# Editing a minibinder against a Chitinophaga protease

The target was a protease from Chitinophaga, possibly a single domain of it.

Target sequence: MKKQMLAVIACLAAGIMMSSCSKNDRQEAPPQPVTNEVLAQIKALGFSTDNVLKTTEGYIVEGDILLTAAQLKEKMSITALRVGQVEQYRSGNLVTGLPRTITVKIVGLGPAFVAGVDTAIRRYNSLGLRIRFSRIASGTAGITVEGYNQAPVNGQVSYAYSGFPTAGNPYSSIKLNTNTAAFGYNPNVLYAGSIIQHEMGHCLGMHHTDYMDRSFSCGGSPVREDITPIWIPGTPTGPDPNSWMLACSNGGNRPFNSNDIIALRNLYAR

Starting binder: SLERFIREMRRHQRRIYRFVRRYGLSLEELYRRMRKLAVEFYWRLREEGYSNEEIARVHREADKVAGGYVRELER

The predicted pose of the binder on its target:
Amino acid sequence: MKKQMLAVIACLAAGIMMSSCSKNDRQEAPPQPVTNEVLAQIKALGFSTDNVLKTTEGYIVEGDILLTAAQLKEKMSITALRVGQVEQYRSGNLVTGLPRTITVKIVGLGPAFVAGVDTAIRRYNSLGLRIRFSRIASGTAGITVEGYNQAPVNGQVSYAYSGFPTAGNPYSSIKLNTNTAAFGYNPNVLYAGSIIQHEMGHCLGMHHTDYMDRSFSCGGSPVREDITPIWIPGTPTGPDPNSWMLACSNGGNRPFNSNDIIALRNLYAR
Amino acid sequence: SLERFIREMRRHQRRIYRFVRRYGLSLEELYRRMRKLAVEFYWRLREEGYSNEEIARVHREADKVAGGYVRELER
Repeated sequence: MKKQMLAVIACLAAGIMMSSCSKNDRQEAPPQPVTNEVLAQIKALGFSTDNVLKTTEGYIVEGDILLTAAQLKEKMSITALRVGQVEQYRSGNLVTGLPRTITVKIVGLGPAFVAGVDTAIRRYNSLGLRIRFSRIASGTAGITVEGYNQAPVNGQVSYAYSGFPTAGNPYSSIKLNTNTAAFGYNPNVLYAGSIIQHEMGHCLGMHHTDYMDRSFSCGGSPVREDITPIWIPGTPTGPDPNSWMLACSNGGNRPFNSNDIIALRNLYAR
Repeated sequence: SLERFIREMRRHQRRIYRFVRRYGLSLEELYRRMRKLAVEFYWRLREEGYSNEEIARVHREADKVAGGYVRELER
């Protein structure tokens, strides 16, 4: 039986510097290094320790996954419950309480992002899952989608981030970068929708499918990963070049492919 | 060639299945070993300069065989 994640506050990633005003990057005072203890915690949860970015909210891993300080403090446990209890008891990594409607609220985003959210919702709702998404205009939502404004850092553009489920609930936040370097002045609805679709996958507990080497989708120099992510039975063992959960996008429209649908139905249609 | 990699990967998958079955190991242990093998072959193919599509093809062909072993172990 495994425990849910909670985060630990530590350090900003290399090269990210102090915050200054409302349009600022998420940089802060001189970055503190991410300690070896935090890196070990991140690795134990099945995430890459390459280029971990410390923020005031926690640690961004793999480019777009926020692990909060509370999530890092949680420990996996032991054992030994009854035979067969381990498989669907990765509570804290998956959404439970099915069938379930997850409400989605959008805050302060323009029409193209709203249409992008609705595109992602339609794609998930078309799969026959025991989870459905439904927009709400106000009140407390299961997931809030809102903007942040971050200019490129060391030539790298941030597009979005989210987190993983806790206590059987989806991660409650998707942040979309409203800086024009990310989606431009007139965001493409299908591209934005595909990025949001990807972040909703993290909110449901999906890992990046190229976890062994994010350069598979992101380009650049390969980085061997020595991690053991939580595997979803019945999904491919190697990276799928067209998966919606590749670490980097294709720059365009990426609806679910057949492997994506198999994975989602394995987890959420039973 | 890619065919050589496919054959080699399938040979290792058969050995993993036989080991898991012989010692009565769990389905999760079969999956863990199959995933480790897939990562090892990912790096061998990438180091030899194969494209993303070629690497994915080797894994798809291997997953067909691994799926059969999963079904047999579930019985």

All structures and binding effects here were computed, and only experiments could confirm them.

## p.Trp43Arg and p.Arg46Tyr

In the starting binder, the initial template, Trp43 lay against target Asp213, Pro222, Val223 and Arg224. Binder Arg46 formed a salt bridge with target Asp213 and a hydrogen bond to Ser215.

Adding both edits was predicted to make binding much weaker. The mutant had no reliable docked position. Losing the salt bridge or putting a positive charge near target Arg224 could each have contributed.

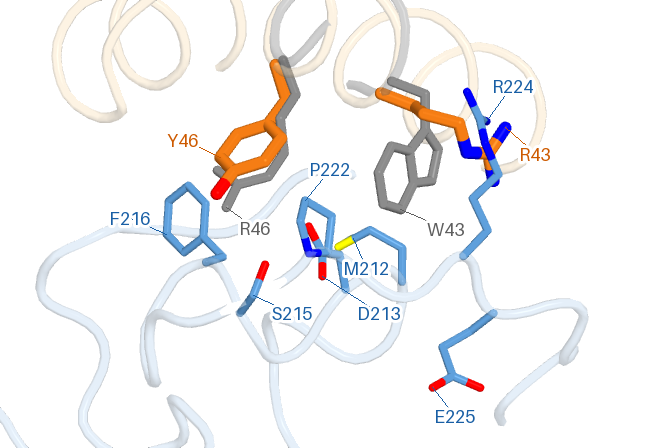
Edits p.Trp43Arg and p.Arg46Tyr overlaid on the template's pose near target Asp213 and Arg224, with old side chains gray, new ones orange and target residues blue. In every panel, a dashed line is a polar contact in that particular model; the text goes by what most predictions agree on, which may be fewer bonds.

## p.Arg46Tyr

This mutant changed only binder Arg46, the partner of target Asp213 and Ser215.

With this edit, binding would probably be severely compromised. Again no convincing complex emerged, so this edit sufficed without p.Trp43Arg. Uncharged tyrosine cannot form a salt bridge, a likely cause.

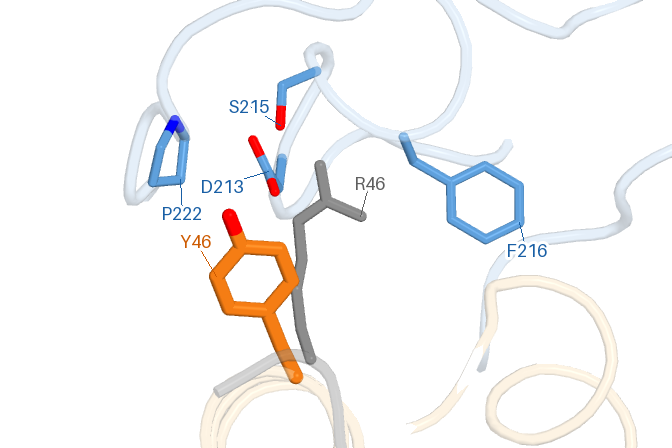
Edit p.Arg46Tyr beside target Asp213 and Ser215.

## p.Tyr42Ser and p.Asn52His

Binder Tyr42 touched target Met212, Asp213, Phe216 and Pro239, and hydrogen-bonded to Asp213. Binder Asn52 rested on target Phe216 and hydrogen-bonded to its backbone.

The computed verdict was strongly detrimental. The mutant's placement was uncertain. Serine was probably too short to replace the ring, though histidine may also have disturbed the backbone bond.

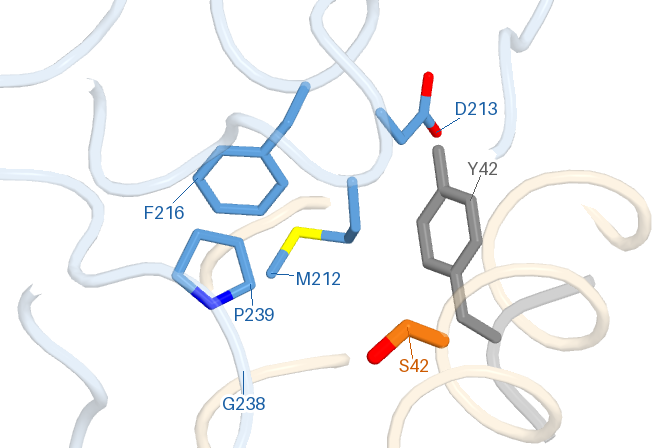
Edit p.Tyr42Ser among target Met212, Asp213, Phe216 and Pro239.

## p.Arg18Glu and p.Tyr31Leu

Binder Arg18, in helix 1, had no persistent target contact. Tyr31, in helix 2, leaned on target Trp231 and Pro233.

Against the template, the mutant was predicted to bind much more tightly, and both edits were carried forward. Leu31 kept tyrosine's partners and added target Ile230, while Glu18 stayed clear of the target. Binder Glu28 also reached Ile230, Ala66 met Trp231, and Arg35 gained a hydrogen bond to the Thr237 backbone. Leucine may have let the helix settle closer to this nonpolar loop, but neither edit was tested alone.

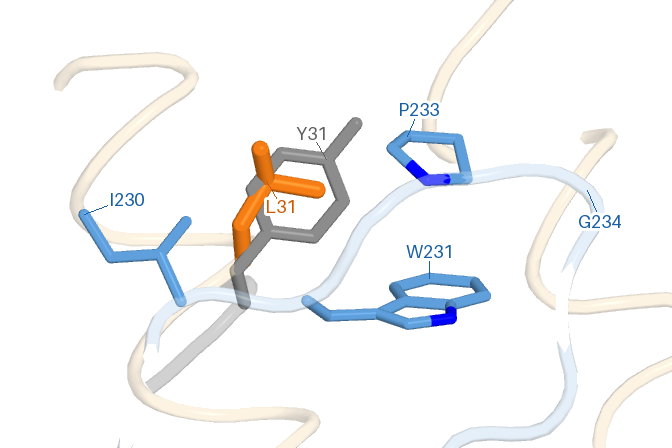
Edit p.Tyr31Leu beside target Ile230, Trp231 and Pro233.

## p.Leu31Lys and p.Val70Leu

Binder Leu31 contacted target Ile230, Trp231 and Pro233. Val70, in binder helix 3, shared the latter pair.

Adding these edits was expected to weaken binding greatly. Lys31 lost Ile230 and Leu70 lost Pro233. Binder Glu28 also left Ile230, and Arg35 lost its bond to the Thr237 backbone. A charge on this nonpolar patch, extra bulk at position 70, or both may have unseated the binder.

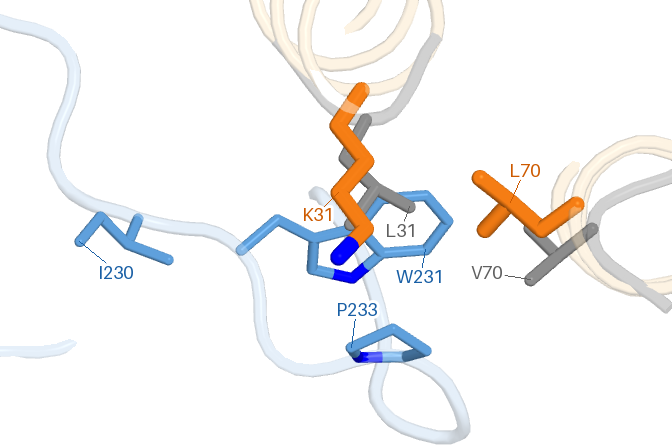
Edits p.Leu31Lys and p.Val70Leu near target Ile230, Trp231 and Pro233.

## p.Asn52Asp and p.Glu53Gln

Binder Asn52 hydrogen-bonded to the backbone of target Phe216, while neighbouring Glu53 grazed target Pro241.

With both edits, binding would probably be badly impaired. No dependable binding geometry was found. Aspartate lacks asparagine's hydrogen-bond donor, which may have mattered, although the glutamine's share was unknown.

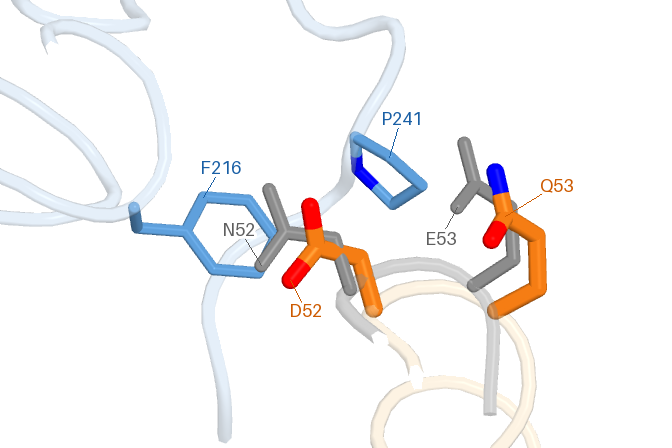
Edits p.Asn52Asp and p.Glu53Gln near target Phe216 and Pro241.

## p.Gly67Leu

Binder Gly67, in helix 3, only brushed target Trp231.

The predicted verdict was beneficial, and the mutant became the template. Leu67 reached target Pro233 and Gly234. It probably filled space that glycine left empty, and leucine also favors a helix more than glycine does.

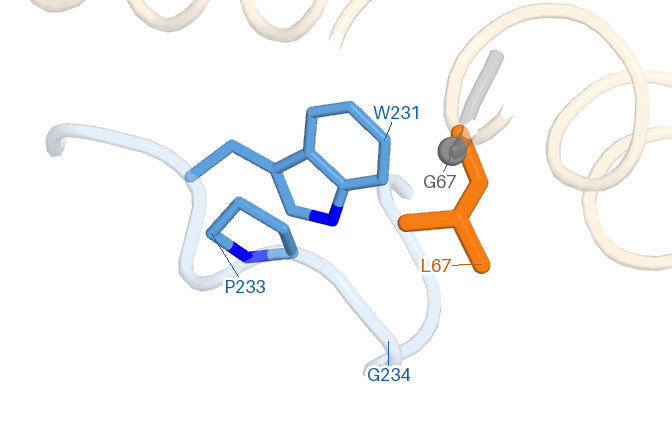
Edit p.Gly67Leu beside target Trp231, Pro233 and Gly234.

## p.Arg35His and p.Arg46Lys

Binder Arg35 lay against target Tyr211, Thr228, Trp231 and Thr237, and hydrogen-bonded to the backbone at Pro229, Pro236 and Thr237. Binder Arg46 engaged target Asp213, Ser215 and Pro222.

Compared with the template, the mutant was modelled as binding far more weakly. Lys46 retained arginine's contacts. His35 kept the Pro229 bond and added one to Tyr211, but lost Thr228, Pro236 and Thr237. Binder His59 gained contact with Thr237. Histidine's shorter reach seemed the likelier cause, though the edits were not separated.

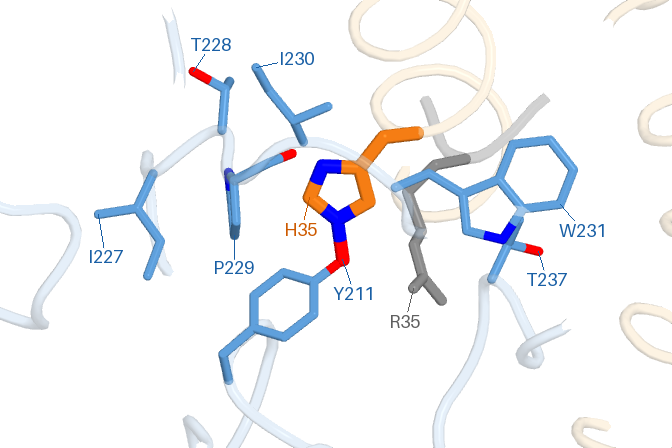
Edit p.Arg35His among target Tyr211, Pro229, Trp231 and Thr237.

## p.Lys36Gln and p.Trp43Thr

Binder Lys36 skimmed target Thr228, and Trp43 covered target Asp213 and the stretch from Pro222 to Arg224.

Adding the pair was predicted to loosen binding sharply. The mutant could not be placed with confidence. Threonine probably covered too little of the surface beneath the ring, but p.Lys36Gln could have contributed.

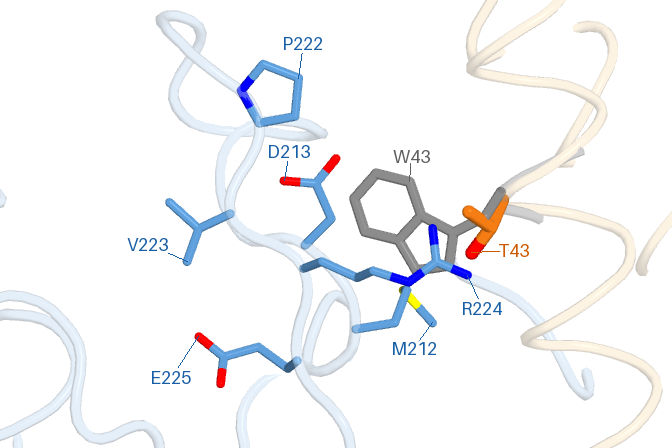
Edit p.Trp43Thr overlaid on the template's pose near target Asp213, Pro222 and Arg224.

## p.Met9Phe and p.Ala38Ile

Binder Met9, in helix 1, had marginal contact with target Thr237. Ala38, in helix 2, sat directly against that residue.

With these edits, binding would likely suffer heavily. Ile38 still touched Thr237, while Phe9 made no lasting target contact. Binder Leu31 lost Ile230, Met34 lost Trp231, and Arg35 lost its bond to the Thr237 backbone. Isoleucine may have wedged the helix away, or phenylalanine may have altered the binder's own packing.

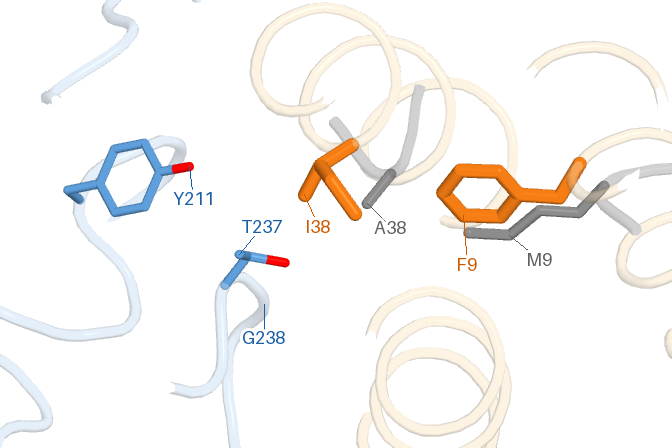
Edits p.Ala38Ile and p.Met9Phe with target Tyr211, Thr237 and Gly238.

## p.Ala66Val

Binder Ala66, in helix 3, rested against target Trp231.

The computed verdict was highly unfavorable. Val66 still met Trp231, but binder Leu31 lost Ile230, Leu67 lost Pro233 and Val70 lost Trp231. The branched side chain apparently needed more room than was available and displaced its neighbours from the loop.

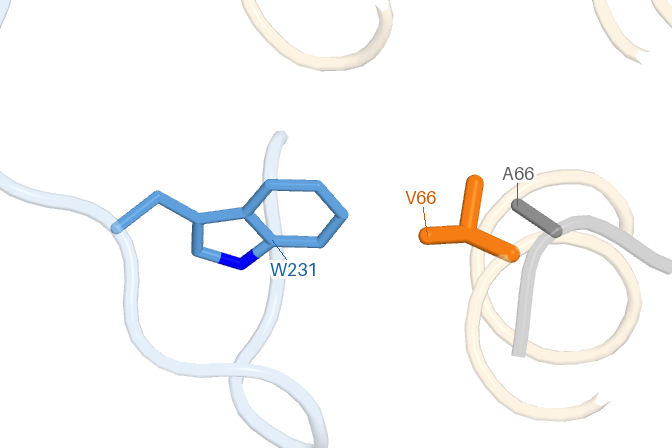
Edit p.Ala66Val beside target Trp231, with the template overlaid on the mutant's pose.

## p.Ala38Gly and p.Trp43Phe

Binder Ala38 touched target Thr237, and Trp43 spanned target Asp213, Pro222, Val223 and Arg224.

Relative to the template, the mutant was predicted to bind more tightly, and both edits were kept. Gly38 only grazed Thr237, which binder His59 now contacted. Phe43 retained Asp213 and Arg224, exchanging Pro222 and Val223 for Met212. Binder Arg35 and Val39 left Tyr211, and Arg35 lost its Pro229 backbone bond. Smaller residues may have allowed a better fit, but the contacts did not clearly explain the gain or assign it to either edit.

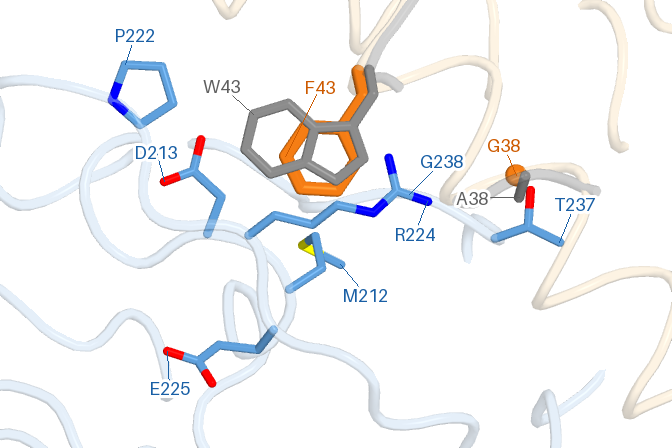
Edits p.Trp43Phe and p.Ala38Gly near target Met212, Asp213, Arg224 and Thr237.

## p.Gly38Asn and p.Tyr42Asp

Binder Gly38 lay at the edge of target Thr237. Tyr42 contacted target Met212, Phe216 and Pro239 and hydrogen-bonded to Asp213.

Adding these edits was expected to make binding far weaker. No trustworthy pose resulted. Aspartate removed the ring and probably put a negative charge near target Asp213, while asparagine may have crowded Thr237.

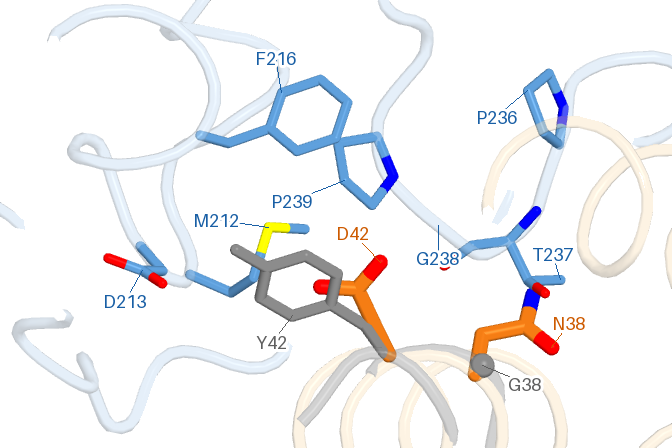
Edits p.Tyr42Asp and p.Gly38Asn overlaid on the template's pose near target Asp213, Phe216 and Thr237.

## p.Lys36His and p.His59Gln

Binder Lys36 lightly touched target Thr228, and His59 lay against target Thr237 and Gly238.

With both edits, binding would probably be much poorer. His36 remained peripheral to Thr228, while Gln59 lost Thr237 and only brushed Gly238 and Pro239. The flat ring at position 59 may have suited this loop better, although losing lysine's charge could also have mattered.

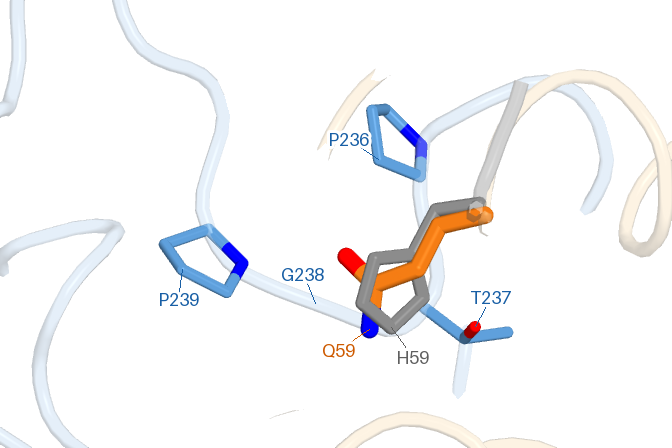
Edit p.His59Gln near target Thr237, Gly238 and Pro239.

## What the predictions favored

The best design carried p.Arg18Glu, p.Tyr31Leu, p.Ala38Gly, p.Trp43Phe and p.Gly67Leu. It was predicted to bind much better than the starting binder, with a confidently modelled interface.

Final binder: SLERFIREMRRHQRRIYEFVRRYGLSLEELLRRMRKLGVEFYFRLREEGYSNEEIARVHREADKVALGYVRELER

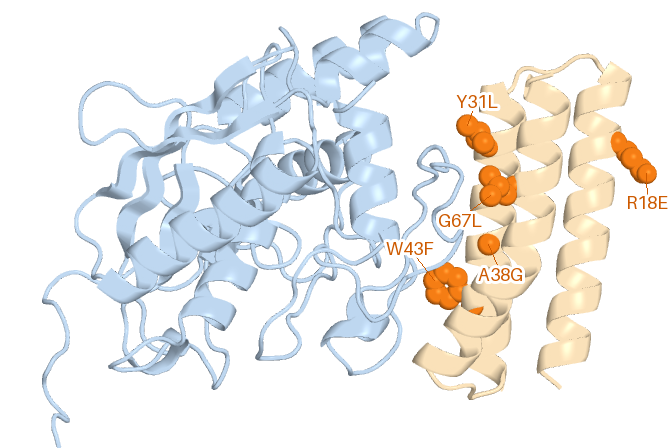
The final complex, with the target pale blue, the binder pale orange and side chains differing from the start shown as orange spheres.

Binder helices 2 and 3 carried the interface. Against the target loop from Ile230 to Gly234, the predictions favored nonpolar side chains of the right size: leucine at binder positions 31 and 67, valine at 70 and the small alanine at 66. Near target Thr237, they favored the long, hydrogen-bonding Arg35, the ring of His59 and very little side chain at 38, with binder Asp63 supplying further hydrogen bonds.

Around target Met212, Asp213 and Phe216, the preferred binder had aromatic rings at 42 and 43, a positive Arg46 for the salt bridge and Asn52 for the backbone bond. Binder Glu28 and Glu40 also paired with target Arg90 and Arg224, though neither was varied.

Single edits argued most directly against tyrosine at binder position 46 and valine at 66. Paired edits, less conclusively, argued against added bulk at 38, lysine at 31, histidine at 35, replacing Asn52, and small polar residues at 42 or 43.